Biochemist: An arginine sits in a loop of our target, a bacterial Pleckstrin homology domain-containing protein, just after a leucine and an isoleucine. A helical minibinder is modelled against it.

The target reads: MALFGNAHTVDPASAQQEYARLLGPGERVHAAFLLIRDTILFTDRRLILVDKQGITGKKVEYHSIPYRSITHFAVETAGTFDLDAELKIWISGSPTPVQKTFTKGVDIYEVQAILTQFVAR

The starting binder reads: SKEEEEKQKEFYKKIAKELEKDIKELEKENKKKGNDKILSLKIMRTKQHLYLIKILQLEQKKREQ

Modelled complex:
């Protein structure tokens, strides 16, 4: 288990390098997570959803959500045991939330704390 | 539920197959370009992603037992 580290977590320094062309001047990756199909990046300015499209993954969508555009967010879990958790994020002007499922290996409370840090000031 | 478990199982299989394909394509391109730094990072990340899916598949198998 621990020998392979946390497969769900992307090292922020490596993400900084991998996505350097996407990041603005002085923008820093704070945290990053691998989901089942995509990657979520938390920078000091925005949330970036990296979604691979197509069979080979040649097309990639980068969905940037400035923290100021997030009106509210919710975390839904199944109970006291580690089960898949769901994050919902509402963007100003959009009635349908952005919805992402995290596997039990990701600490959803850490994700909520990060959103609290950047969204709920 | 049992139906959700079967959908999840098929989903993991599809993703793993796609990631394996991606690794092969990226490695071919990286060899052609002589070890590009960004391609090397993408290969490492894609392998990490595949490893994650393999772990999830294994955990699902244990639950079925």
């Amino acid at each position: 288990m621990a020998l392979f580290g946390n497969a769900h977590t992307v090292d922020p320094a490596s993400a900084q390098q991998e996505y350097a062309r996407l990041l603005g001047p002085g923008e820093r990756v704070h945290a990053a997570f691998l989901l089942i199909r995509d990657t979520i990046l938390f920078t000091d300015r925005r949330l970036i959803l990296v979604d691979k499209q197509g069979i080979t993954g040649k097309k990639v969508e980068y969905h940037s959500i400035p923290y100021r555009s997030i009106t509210h967010f919710a975390v839904e879990t199944a109970g006291t045991f580690d089960l898949d958790a769901e994050l919902k994020i509402w963007i100003s002007g959009s009635p349908t939330p952005v919805q992402k499922t995290f596997t039990k290996g990701v600490d959803i409370y850490e994700v909520q704390a990060i959103l609290t840090q950047f969204v709920a000031r | 539920s049992k139906e959700e478990e079967e959908k999840q199982k098929e989903f993991y299989k599809k993703i793993a197959k796609e990631l394996e394909k991606d690794i092969k394509e990226l490695e071919k391109e990286n060899k052609k370009k002589g070890n590009d730094k960004i391609l090397s990072l993408k290969i490492m990340r894609t392998k990490q992603h595949l490893y994650l899916i393999k772990i999830l598949q294994l955990e699902q198998k244990k639950r079925e037992q």

How do they meet?

Structural biologist: All structures and binding outcomes here are computed, and none has been measured. That arginine is the target's Arg37, which pairs with Glu18 on the binder's first helix. The second helix lies across the target's Leu34 and Ile36, reaching its Ala7 loop and its own Glu18. Residues are the binder's unless I assign them to the target.

Biochemist: Does Tyr12Leu/Lys42Tyr/Arg45Lys leave predicted affinity intact?

Structural biologist: No, predicted affinity drops sharply, and the candidate has no reliable placement. Tyr12 originally rests on the target's Ile36, while Arg45 salt-bridges the target's Glu18 and hydrogen-bonds to its Ser14. Lysine keeps the charge but lacks arginine's broad guanidinium group, which may matter, though three edits share the blame.

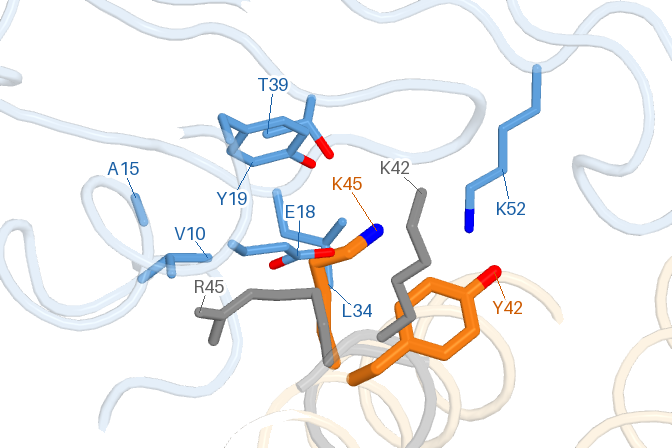
Arg45Lys and Lys42Tyr near the target's Glu18, Leu34 and Lys52, with old side chains gray, new ones orange and target residues blue. Throughout, dashed lines are the polar contacts of just the one model drawn; some don't hold up in repeat predictions, and the text doesn't count them.

Biochemist: Assume Phe11Trp/Asp22Glu/Gln48Asn is introduced. Is binding predicted to drop?

Structural biologist: Yes, steeply, with no dependable complex. Gln48 hydrogen-bonds to the target's backbone at Ala7 and Thr9, and asparagine, one carbon shorter, may not reach. Tryptophan could also crowd the spot where Phe11 meets the target's Ile36 and Arg37.

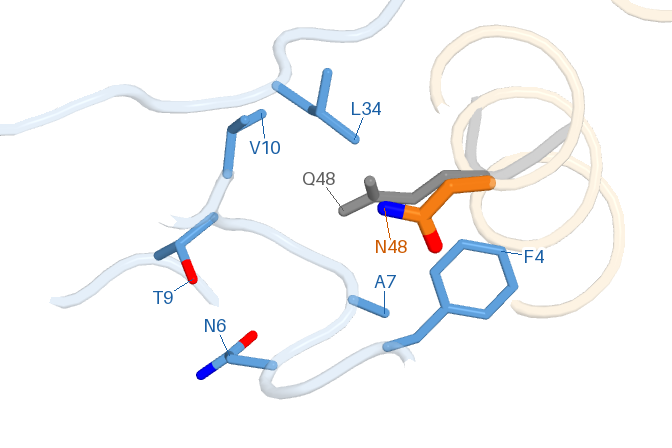
Gln48Asn beside the target's Ala7, Thr9 and Leu34.

Biochemist: Is binding gained or reduced with Arg45Ile/Ile53Asn?

Structural biologist: Reduced, in the prediction, and the binder's position becomes uncertain. Isoleucine cannot supply Arg45's salt bridge, and asparagine puts a polar group where Ile53 lies against the target's Ile36. Either could cost binding.

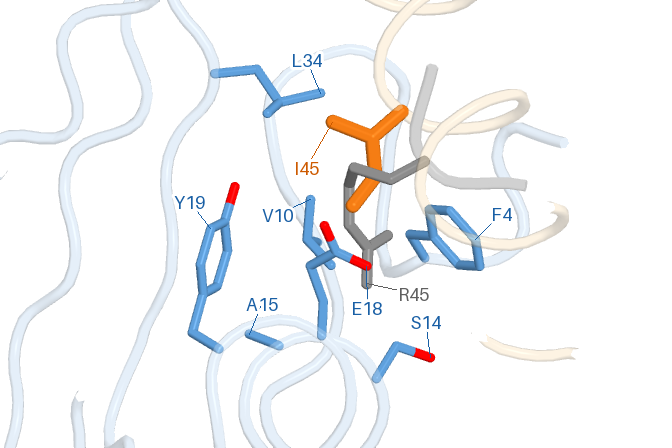
Arg45Ile with the target's Ser14, Glu18 and Leu34.

Biochemist: Does the binder bind better with Asp22Glu/Lys42Tyr?

Structural biologist: No, it is predicted to bind worse. Both original residues only graze the target. Glu22 now forms a salt bridge with the target's Lys52, and Tyr42 hydrogen-bonds to that lysine too. However, Tyr12 loses the target's Ile36 and Ile15 loses its Arg37, so the new polar contacts may come at the expense of first-helix packing.

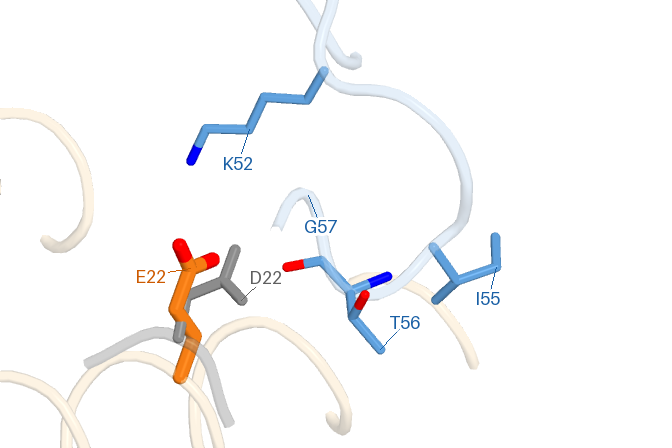
Asp22Glu near the target's Lys52, Ile55 and Thr56.

Biochemist: Characterise the effect of His49Phe/Leu52Ala on binding.

Structural biologist: Strongly unfavourable: predicted binding suffers, and no convincing arrangement emerges. His49 hydrogen-bonds to the target's backbone at Leu35 and Ile36, which phenylalanine's ring cannot do. Leu52 covers the target's Ala7, His8 and Leu34, where alanine would probably leave a gap. This candidate cannot separate the two effects.

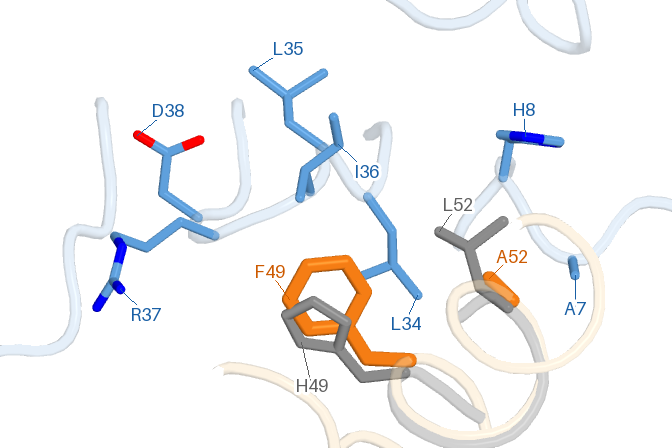
His49Phe/Leu52Ala laid onto the earlier design's pose, by the target's His8, Leu34 and Ile36.

Biochemist: With Glu18Gly/Ile38Val/Lys42Leu, does the binder become less sticky?

Structural biologist: Yes, less sticky, as modelled. Gly18 gives up the salt bridge to the target's Arg37 and only brushes its Ile55, while Phe11 and Ile15 also slip off that arginine. Glycine tends to loosen helices, which may contribute. Positions 38 and 42 make little contact before or after.

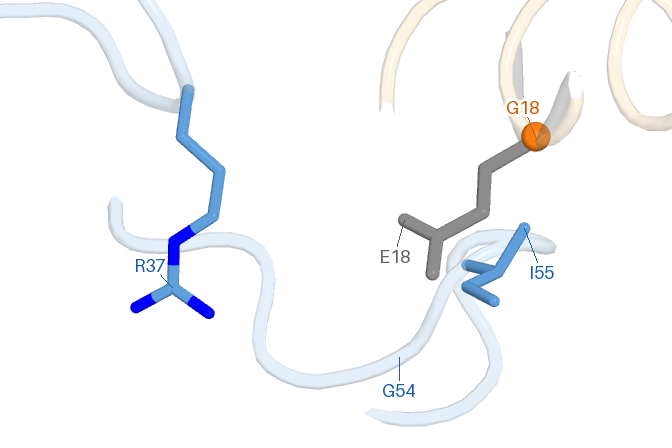
Glu18Gly beside the target's Arg37 and Ile55.

Biochemist: Does predicted affinity survive Tyr12Trp/Glu18Asp/Arg45Gln?

Structural biologist: No, it falls a long way, and the docking is too uncertain to read. Gln45 has no charge to offer the target's Glu18, Asp18 has less reach toward its Arg37, and Trp12 adds bulk by its Ile36. Weakening both salt bridges together is a plausible cause.

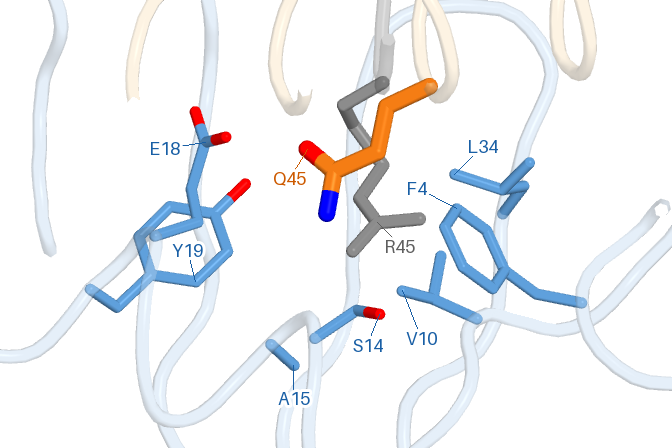
Arg45Gln among the target's Val10, Ser14 and Glu18.

Biochemist: Assume Asp22Gly/Tyr51Leu is introduced. Is binding predicted to drop?

Structural biologist: Yes, it is predicted to drop. Leu51 touches the target's Phe4 and Ala7 just as tyrosine does, and position 22 stays marginal. Leu52 loses the target's Ala7, but other contacts appear, so the contacts don't clearly explain it. A glycine within the helix is one suspect.

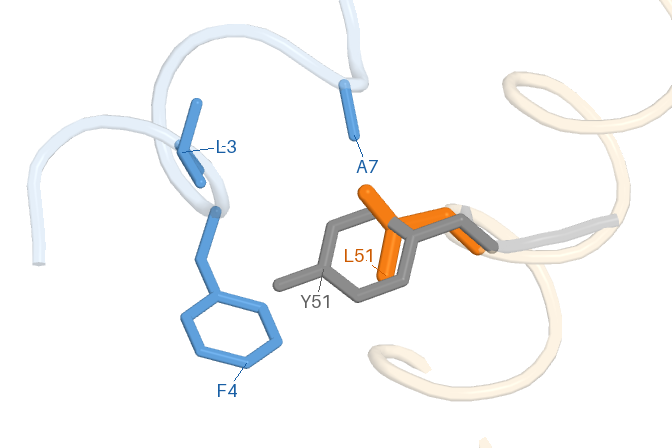
Tyr51Leu against the target's Leu3, Phe4 and Ala7.

Biochemist: Is binding gained or reduced with Leu19Tyr/His49Arg/Leu52Asn?

Structural biologist: Greatly reduced, by prediction, with no trustworthy fit. Leu19 has no stable contact to lose. Arginine at 49 would bring a positive charge near the target's Arg37, and asparagine is a short, polar substitute for Leu52 over the target's Leu34. Both look like poor matches. The starting binder remains the best design so far.

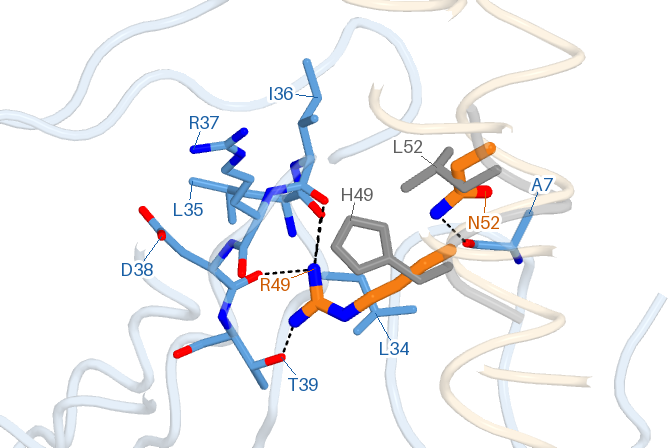
His49Arg and Leu52Asn near the target's Ala7, Leu34 and Arg37.

Biochemist: Does the binder bind better with Glu18Gln/Leu52Ile?

Structural biologist: Yes, it is predicted to bind better, and becomes the best design so far. Gln18 gives up the salt bridge and lies against the target's Ile55 and Thr56, so that charge pair appears dispensable. Ile52 keeps leucine's partners. Lys14 and Ile15 gain the target's Ile55, while Phe11 leaves its Ile36 and Arg37. The first helix may sit more comfortably, but neither edit can take sole credit.

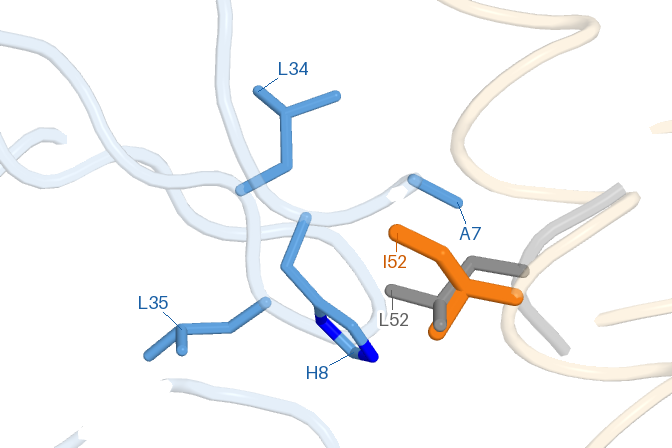
Leu52Ile with the target's Ala7, His8 and Leu34.

Biochemist: On that new background, characterise the effect of Met44Lys/His49Phe/Ile55Thr.

Structural biologist: Favourable: predicted binding improves, and all three edits carry forward. Phe49 forgoes histidine's backbone hydrogen bonds but spreads across the target's Leu34, Ile36, Arg37 and Asp38. Lys44 and Thr55 make little or no contact, and replace greasy side chains with polar ones. Arg45 loses its bond to the target's Ser14, and Ile53 loses its Ile36 contact. Since phenylalanine works here, alanine at 52 looks the likelier culprit earlier, although the background differs.

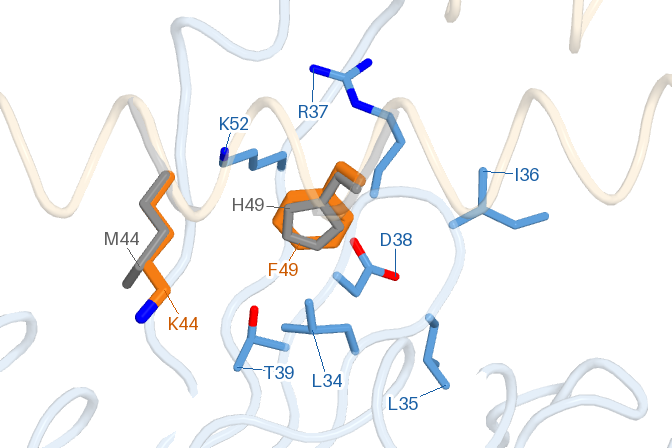
His49Phe and Met44Lys, with the target's Leu34, Ile36, Arg37 and Asp38.

Biochemist: With Gln18Pro/Ile52Leu, does the binder become less sticky?

Structural biologist: Yes, far less sticky in the model, which cannot place it with confidence. Ile52, on the target's His8 and Leu34, merely reverts to the leucine that docks in the starting binder. I therefore suspect proline, which breaks helical hydrogen bonding just where Gln18 meets the target's Ile55 and Thr56.

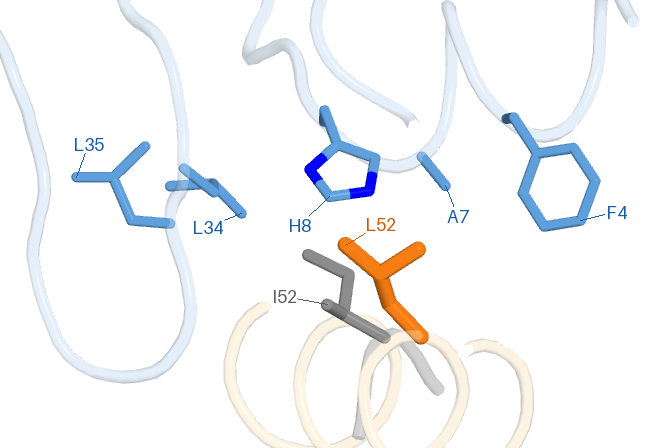
Ile52Leu laid onto the earlier design's pose, near the target's His8 and Leu34.

Biochemist: Does Arg45Met/Tyr51Phe leave predicted affinity intact?

Structural biologist: No, predicted affinity drops heavily, leaving no credible binding mode. Phe51 loses only a hydroxyl from a ring that touches the target's Leu3 and Ala7. Methionine can mimic Arg45's greasy stem but cannot pair with the target's Glu18. Lysine, isoleucine, glutamine and methionine at 45 all accompany losses, which points to arginine itself, though it is never changed alone.

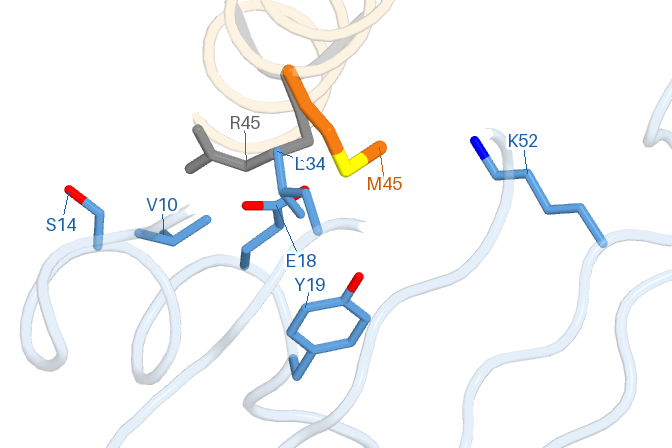
Arg45Met laid onto the earlier design's pose, by the target's Val10, Glu18 and Leu34.

Biochemist: Assume Phe11Glu/Leu19Phe is introduced. Is binding predicted to drop?

Structural biologist: No, it is predicted to rise, making this the best design so far. Position 11 lets go of the target's Ile55, as do Lys14, Ile15 and Gln18. Meanwhile Phe19 reaches the target's Arg37, where leucine makes no lasting contact, and Ile15 gains its Ile36. Aromatic rings pack well against arginine, so the helix may be trading one patch for a better one.

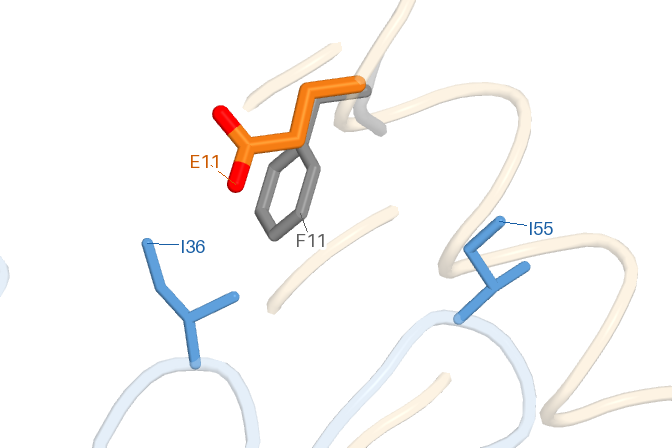
Phe11Glu near the target's Ile36 and Ile55.

Biochemist: Is binding gained or reduced with Ile52Lys/Leu56Met?

Structural biologist: Neither; predicted binding is about the same, so these edits are not kept. Lys52 retains the contact with the target's Leu34, probably through its long carbon chain, and hydrogen-bonds to its His8 and Thr103. Met56 keeps leucine's partners and adds the target's Asp82, which Gln60 and Arg63 also engage. But Glu59 loses its salt bridge to the target's Lys104, perhaps cancelling the gains.

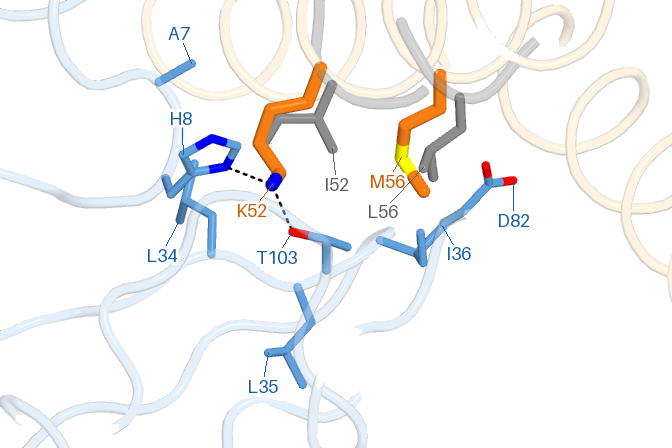
Ile52Lys/Leu56Met with the target's His8, Leu34, Asp82 and Thr103.

Biochemist: Does the binder bind better with Gln18Tyr/Gln48Tyr?

Structural biologist: No, it is expected to bind much worse, and no well-defined complex forms. Tyr18 adds bulk where glutamine touches the target's Thr56. Tyr48 replaces the amide that bonds to the target's backbone at Ala7 and Thr9. Together with the asparagine candidate, this suggests that 48 needs glutamine's length and chemistry, though both carry other edits.

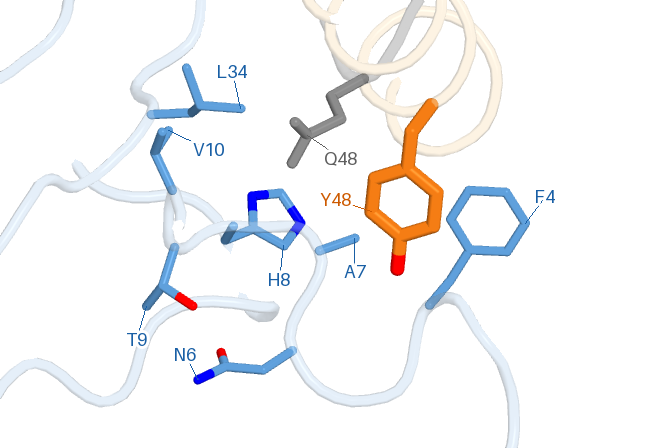
Gln48Tyr beside the target's Ala7, Thr9 and Leu34.

Biochemist: Which design is best overall?

Structural biologist: The one carrying Phe11Glu/Glu18Gln/Leu19Phe/Met44Lys/His49Phe/Leu52Ile/Ile55Thr. It is predicted to bind far better than the start, with a confidently modelled interface.

Its sequence is: SKEEEEKQKEEYKKIAKQFEKDIKELEKENKKKGNDKILSLKIKRTKQFLYIIKTLQLEQKKREQ

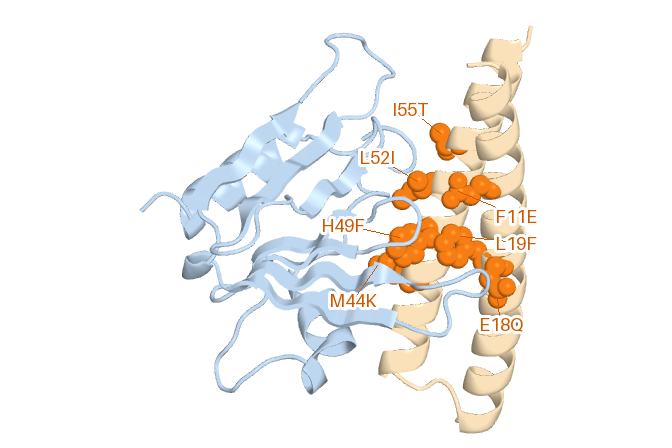
The whole final complex, with the target pale blue, the binder pale orange and side chains that differ from the start as orange spheres.

Biochemist: So what does this target want from a binder?

Structural biologist: The predictions favour two polar anchors on the second helix: arginine at 45 for the target's Glu18, and glutamine at 48 for its Ala7 and Thr9 backbone. Beside them, they favour phenylalanine at 49 over the target's Leu34 to Asp38, and a substantial carbon chain at 52, such as isoleucine, against its His8 and Leu34. Tyr51, Leu56 and Glu59 extend the interface to the target's Ala7, Thr103 and Lys104. On the first helix, Tyr12, Ile15 and Phe19 cover the target's Ile36 and Arg37, with neutral glutamine at 18.

Since edits always come in groups, the cautions are inferences. The predictions argue against replacing either anchor, against alanine or asparagine at 52, arginine at 49, and glycine or proline within the first helix. They also give little reason to chase extra salt bridges at the rim, especially when packing on the target's Ile36 and Arg37 is lost.